Reading side-chain swaps in a minibinder against a DUF3630 family protein

Target, a DUF3630 family protein: MHFGLERYQLAPCSVVLSLSEFDFDRFPQWGEVLLAQLPATLIEAQLDGDLHSWLIDFEDCRLLLKAEHYSEAVWLEPIDPVQSQAVMDYLAQLFERGFHLVV

Starting design, a helical minibinder of 94 residues: SAKEILERGKELIEEFERLEALGEEADLEELEELKEDFKEVIFLIYINPELAELFKKFKAKGIEAMANAKNKREYFFAYFRAIKPRIEKIKKAQ

Computed backbone of the complex, before any changes:
Amino acid sequence: MHFGLERYQLAPCSVVLSLSEFDFDRFPQWGEVLLAQLPATLIEAQLDGDLHSWLIDFEDCRLLLKAEHYSEAVWLEPIDPVQSQAVMDYLAQLFERGFHLVV
Amino acid sequence: SAKEILERGKELIEEFERLEALGEEADLEELEELKEDFKEVIFLIYINPELAELFKKFKAKGIEAMANAKNKREYFFAYFRAIKPRIEKIKKAQ
Repeated sequence: MHFGLERYQLAPCSVVLSLSEFDFDRFPQWGEVLLAQLPATLIEAQLDGDLHSWLIDFEDCRLLLKAEHYSEAVWLEPIDPVQSQAVMDYLAQLFERGFHLVV
Repeated sequence: SAKEILERGKELIEEFERLEALGEEADLEELEELKEDFKEVIFLIYINPELAELFKKFKAKGIEAMANAKNKREYFFAYFRAIKPRIEKIKKAQ
């Protein structure tokens, strides 16, 4: 599975990932592999019908990793956009270069 | 803005209604493009906190119809039918 950057939106702050193939039901499997490779710590995982929302800790910043069924979107958003701006800039650059996962 | 997002949603619903009226004559490429446009609107809804809460509140039963679709056209119509009433309810609540 290959990840790239679809879009880096500054207001509201979000890093939208491009995926070689979107599969909402498999998000827990490839999401876990993505976190191990960043690396990031999973703090809490929630599934609200159409939306996976994972609270993670990356570089001492609290972020949400989200995957949504109808939009087929996967994105990162910060809990505190002001304090997380440098981390979000870094993540946008990381995914822009491309990110390969063995899933 | 919330207003622009919902106006775009309204435009896409009107296009869906046109294609729905064509039934089996609806062009698959147009349906696929319409789905891509809806995907963008739904993403924009989810990153707008006020709209996201309303969208979650007005959940629709569309997942089974999409999963049971026998072909791409049935899939697209199930997708649009699940989304249309949610967007319409948000617009009324605004």

The target site combines strands bearing hydrophobic Val16, Leu51, Ala73 and Trp75 with a loop carrying His69, Tyr70 and Ser71. Its charged residues are acidic Asp48, Asp50, Glu68 and Glu72 and basic Arg7. Every structure and outcome here is computed, not measured.

Each variant is made from and compared with the incumbent, the best design so far. Below, residues belong to the binder unless marked as the target's.

1. How does the variant with p.Phe43Gln and p.Met66Glu fare against the starting design? Prediction: About equally, so the start remains the incumbent. In helix 2, Phe43 rests against target Arg7, Val16 and Trp75, which polar Gln43 only grazes, and Glu40 loses its salt bridge to target Arg7. Helix 4 may compensate: Glu66 hydrogen-bonds to target His69 and Tyr70, where methionine only packed, and Ile63 settles against that histidine.

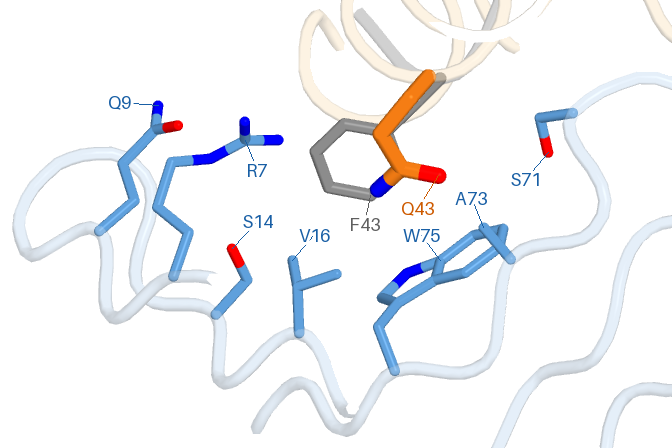
The p.Phe43Gln swap, old side chain gray and new orange, with target residues including Arg7, Val16 and Trp75 in blue. Throughout, dashed lines are the polar contacts of just the one model drawn; only those that persist from model to model count as bonds in the text.

2. Do p.Ile63Ser and p.Ala82Leu help or hurt? Prediction: They help, and this variant becomes the incumbent. Ser63 keeps a faint touch on target Tyr70 but drops isoleucine's light contacts with target Asp50 and His69. In helix 5, Leu82 only brushes target Tyr70, where alanine sat snugly, and Met66 leaves target His69. These thinner contacts do not explain the gain.

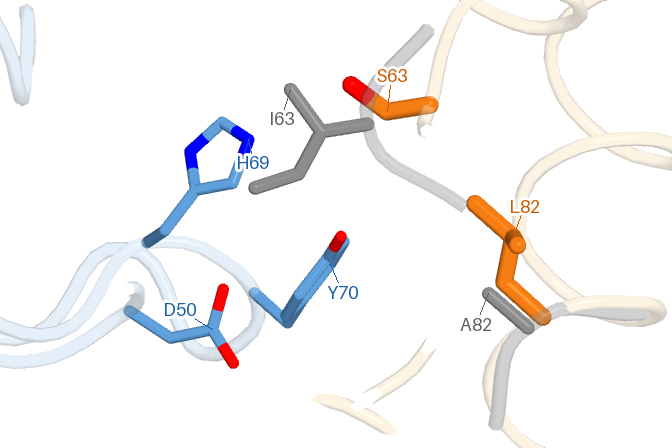
Swaps p.Ile63Ser and p.Ala82Leu with target Asp50, His69 and Tyr70.

3. Is predicted binding better after p.Lys35Asp, p.Lys39Tyr, p.Phe43Ala and p.Ile83Leu? Prediction: No, it is far worse, and no reliable pose emerges. Both lysines that paired with target Glu72 are gone, alanine lacks the ring that covered target Val16 and Trp75, and position 83 changes shape beside target Tyr70. Any of these could contribute.

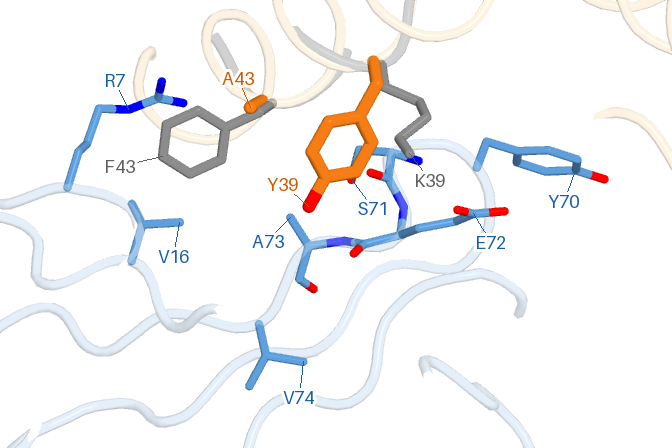
Swaps p.Lys39Tyr and p.Phe43Ala, overlaid on the incumbent's pose, near target Val16, Ser71 and Glu72.

4. Would p.Ile42Met, p.Phe43Tyr, p.Tyr46Asp and p.Met66Lys be expected to mature affinity? Prediction: No, they erode it severely, leaving the binder's placement uncertain. Tyr46 lay against target Leu51, Glu68 and Trp75, so aspartate plausibly sacrifices packing and brings like charges together. The other swaps alter residues that met target Tyr70 or Val16, so the cause is not isolated.

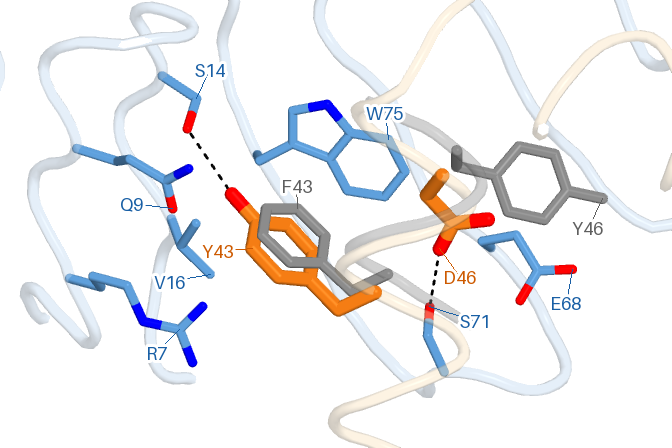
Swaps p.Phe43Tyr and p.Tyr46Asp near target Val16, Glu68 and Trp75.

5. How does the variant with p.Glu40Ile, p.Lys56Asp, p.Leu82Ala and p.Arg86Pro compare with the incumbent? Prediction: It fares far worse, with no dependable pose. Glu40 and Arg86 formed salt bridges with target Arg7 and Asp50, which their replacements cannot make. Proline may also distort helix 5, and Asp56 may repel target Asp48. Ala82 simply restores the starting residue.

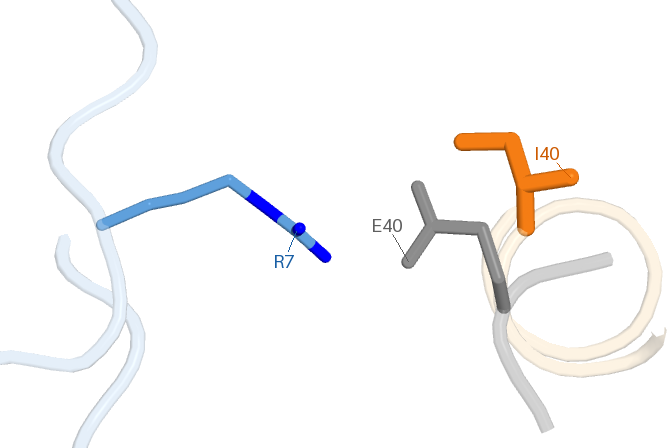
Swap p.Glu40Ile, overlaid on the incumbent's pose, with target Arg7.

6. Do p.Ile42Leu, p.Phe43Leu, p.Tyr46Arg and p.Tyr75Phe help or hurt? Prediction: They hurt. Leu42 retains packing with target Tyr70 and Ser71, while Leu43 trades target Arg7 for target Ala73. Arg46 keeps tyrosine's packing partners and adds salt bridges to target Asp50 and Glu68. Binder position 75 loses a glancing contact with target Glu72. Nothing here clearly accounts for the decline.

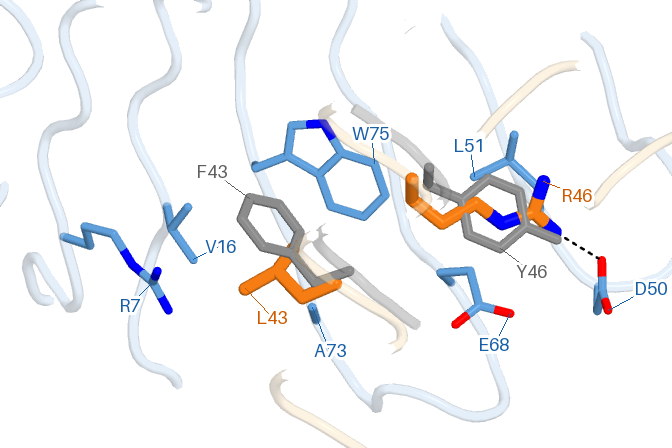
Swaps p.Phe43Leu and p.Tyr46Arg near target Val16, Asp50, Glu68 and Trp75.

7. Is predicted binding better after p.Ile42Leu and p.Phe43Trp? Prediction: No, it is much worse. Leu42 again keeps isoleucine's partners, and Trp43 adds target Gln9 and Ala73 to those of phenylalanine. The larger ring may fit poorly despite touching more, though Leu42, shared with variant 6, could also carry a cost.

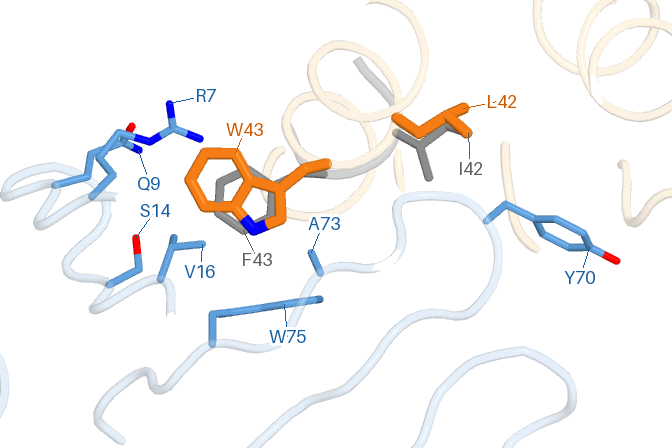
Swaps p.Phe43Trp and p.Ile42Leu near target Gln9, Val16, Tyr70 and Trp75.

8. Would p.Lys35Tyr and p.Arg86Asn be expected to mature affinity? Prediction: No, they erode it sharply, and the complex cannot be modelled with confidence. Neutral residues replace the cations that paired with target Glu72 and Asp50, suggesting that at least one of these pairings matters on this acidic surface.

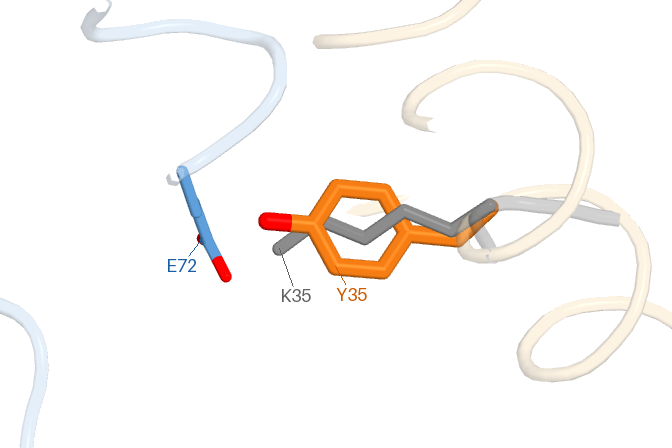
Swap p.Lys35Tyr, overlaid on the incumbent's pose, with target Glu72.

9. How does the variant with p.Leu44Asn, p.Asn48Asp and p.Asn68Arg fare? Prediction: About equally, so variant 2 remains the incumbent. These positions, in helix 2, a loop and helix 4, make no lasting contact with the target before or after, which fits the flat result.

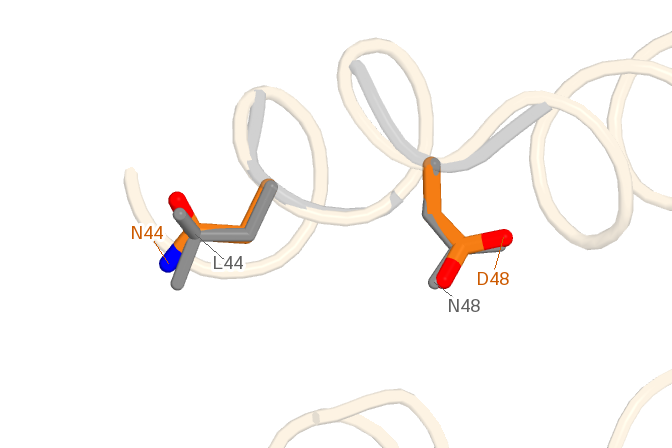
Swaps p.Leu44Asn and p.Asn48Asp, with no target residue near enough to draw.

10. Do p.Leu44Asn, p.Asn48Asp, p.Leu82Ala and p.Lys91Arg help or hurt? Prediction: They help, and all four enter the new incumbent. Ala82 nestles against target Tyr70, which leucine only skimmed, while the others stay clear of the target. A small side chain may suit that ring, but its effect is not isolated, and Leu82 itself arrived in an improved variant.

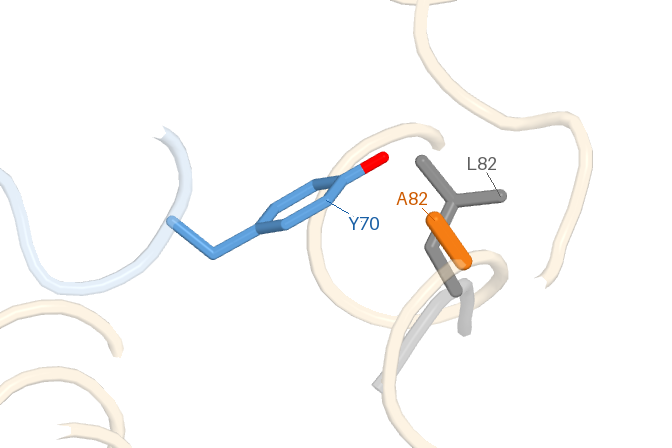
Swap p.Leu82Ala with target Tyr70.

11. Is predicted binding better after p.Asn44Glu, p.Ala69Phe and p.Glu88Lys? Prediction: No, it is far worse, and no trustworthy pose is found. None of the replaced residues, in helix 2, a loop and helix 5, consistently touched the target, so the contacts leave this unexplained.

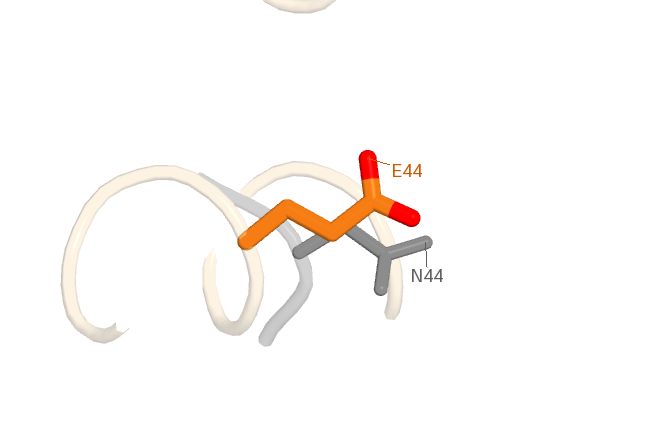
Swap p.Asn44Glu, with no target residue near enough to draw.

12. Would p.Lys35Val, p.Ala82Ile and p.Arg86Lys be expected to mature affinity? Prediction: No, they erode it greatly. Ile82 still meets target Tyr70, but Val35 and Lys86 lose the salt bridges to target Glu72 and Asp50. Lys56 replaces Lys59 as the partner of target Asp48. Charge alone seems insufficient at position 86, where arginine's reach may matter.

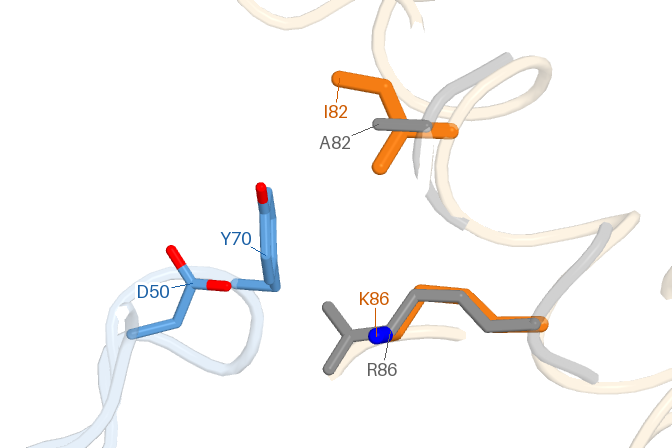
Swaps p.Ala82Ile and p.Arg86Lys with target Asp50 and Tyr70.

13. How does the variant with p.Lys56His and p.Tyr79Ala fare? Prediction: Far worse. In helix 3, His56 hydrogen-bonds to target Asp48 and leans on target Leu51, both of which lysine hardly reached. In helix 5, however, Ala79 gives up tyrosine's close packing with target Tyr70 and its hydrogen bond to that residue's backbone. Ile42 also leaves that ring, and Lys39 switches from target Glu72 to target Glu6, which lies unfavorably near Glu36. Tyr79 may therefore help seat the whole binder.

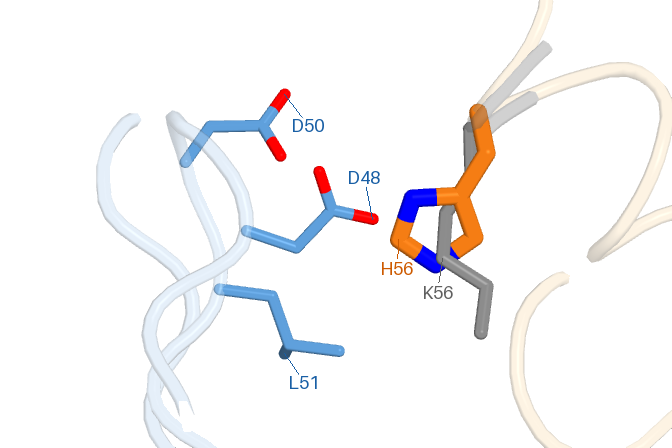
Swap p.Lys56His with target Asp48, Asp50 and Leu51.

14. Do p.Phe43Leu, p.Tyr46Arg and p.Met66Leu help or hurt? Prediction: They help, giving a new incumbent. Leu43 leaves target Arg7 and fits against hydrophobic target Val16, Ala73 and Trp75. Arginine's long chain preserves the packing of Tyr46 while its charged tip bridges to target Asp50 and Glu68. Leu66 touches target Tyr70 more lightly than methionine did, Asn44 gains a hydrogen bond to target Arg7, and Ile47 reaches target Ser14. Variant 6 also had Leu43 and Arg46, so their value apparently depends on the accompanying residues.

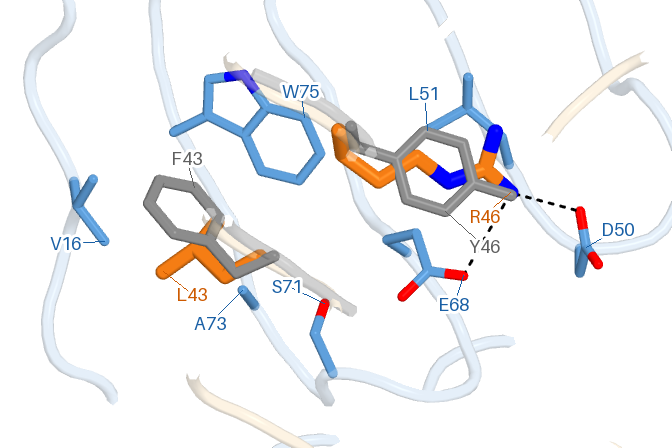
Swaps p.Phe43Leu and p.Tyr46Arg near target Asp50, Glu68, Ala73 and Trp75.

15. Is predicted binding better after p.Glu40Asp, p.Leu66Ala and p.Ala82Leu? Prediction: No, it is worse. The shorter Asp40 keeps the salt bridge to target Arg7, but Ala66 loses leucine's light contact with target His69 and Tyr70, and Leu82 only grazes that tyrosine. Looser packing around this loop is a plausible cause.

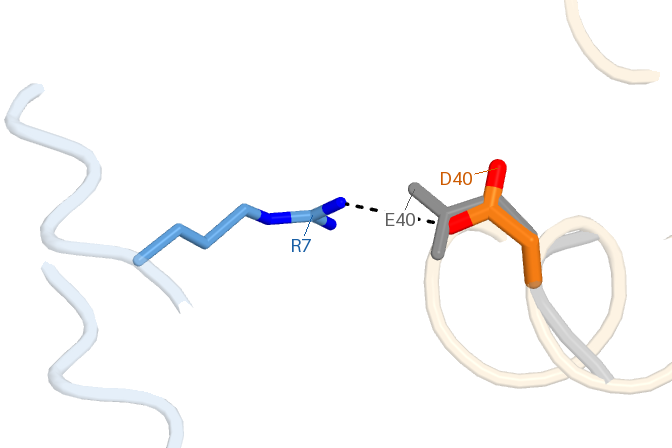
Swap p.Glu40Asp with target Arg7.

16. Would p.Arg46Thr, p.Ala60Glu, p.Leu66Phe and p.Arg86Phe be expected to mature affinity? Prediction: No, they erode it heavily. Both phenylalanines press against target Tyr70, but the arginines' salt bridges to target Asp50 and Glu68 vanish, and Thr46 retains only target Trp75. Loop residue Glu60 brings negative charge near target Asp50, and Lys59 parts from target Asp48. Aromatic packing apparently cannot replace the lost charge pairing.

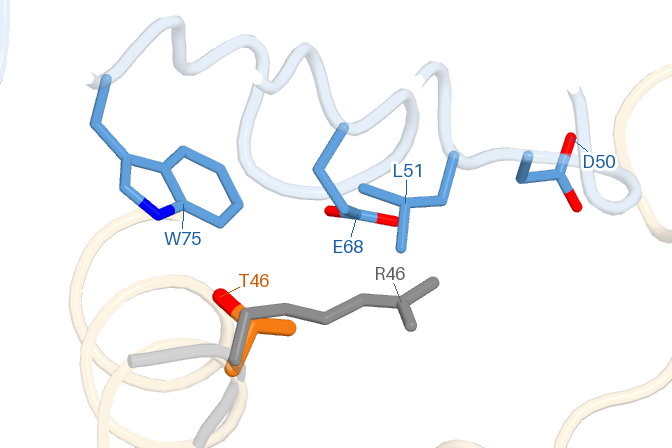
Swap p.Arg46Thr with target Asp50, Leu51, Glu68 and Trp75.

The best design overall is variant 14, predicted to bind far better than the start and with a confidently modelled interface. It carries p.Phe43Leu, p.Leu44Asn, p.Tyr46Arg, p.Asn48Asp, p.Ile63Ser, p.Met66Leu and p.Lys91Arg.

Final design: SAKEILERGKELIEEFERLEALGEEADLEELEELKEDFKEVILNIRIDPELAELFKKFKAKGSEALANAKNKREYFFAYFRAIKPRIEKIRKAQ

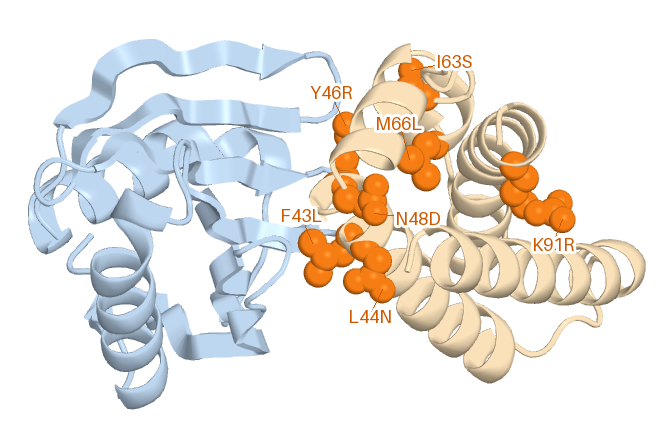
The whole final complex, target pale blue and binder pale orange, with side chains that differ from the start as orange spheres.

What does this target want from a binder? The predictions favor long cationic side chains facing its acids: Lys35 and Lys39 at target Glu72, Arg46 at target Asp50 and Glu68, Lys59 at target Asp48, and Arg86 at target Asp50. Acidic Glu40 and polar Asn44 complement target Arg7.

They also favor moderately sized hydrophobic residues, Leu43 and Ile47, on the strands around target Trp75. Target Tyr70 is enclosed by Ile42, Tyr79, small Ala82 and Ile83, with Tyr79 also hydrogen-bonding to its backbone.

The predictions disfavor replacing Lys35 or Arg86, even with lysine at 86, as well as truncating Tyr79, placing tryptophan or alanine at 43, and putting a short or acidic residue at 46. Every variant combines several swaps, so each of these preferences remains an inference.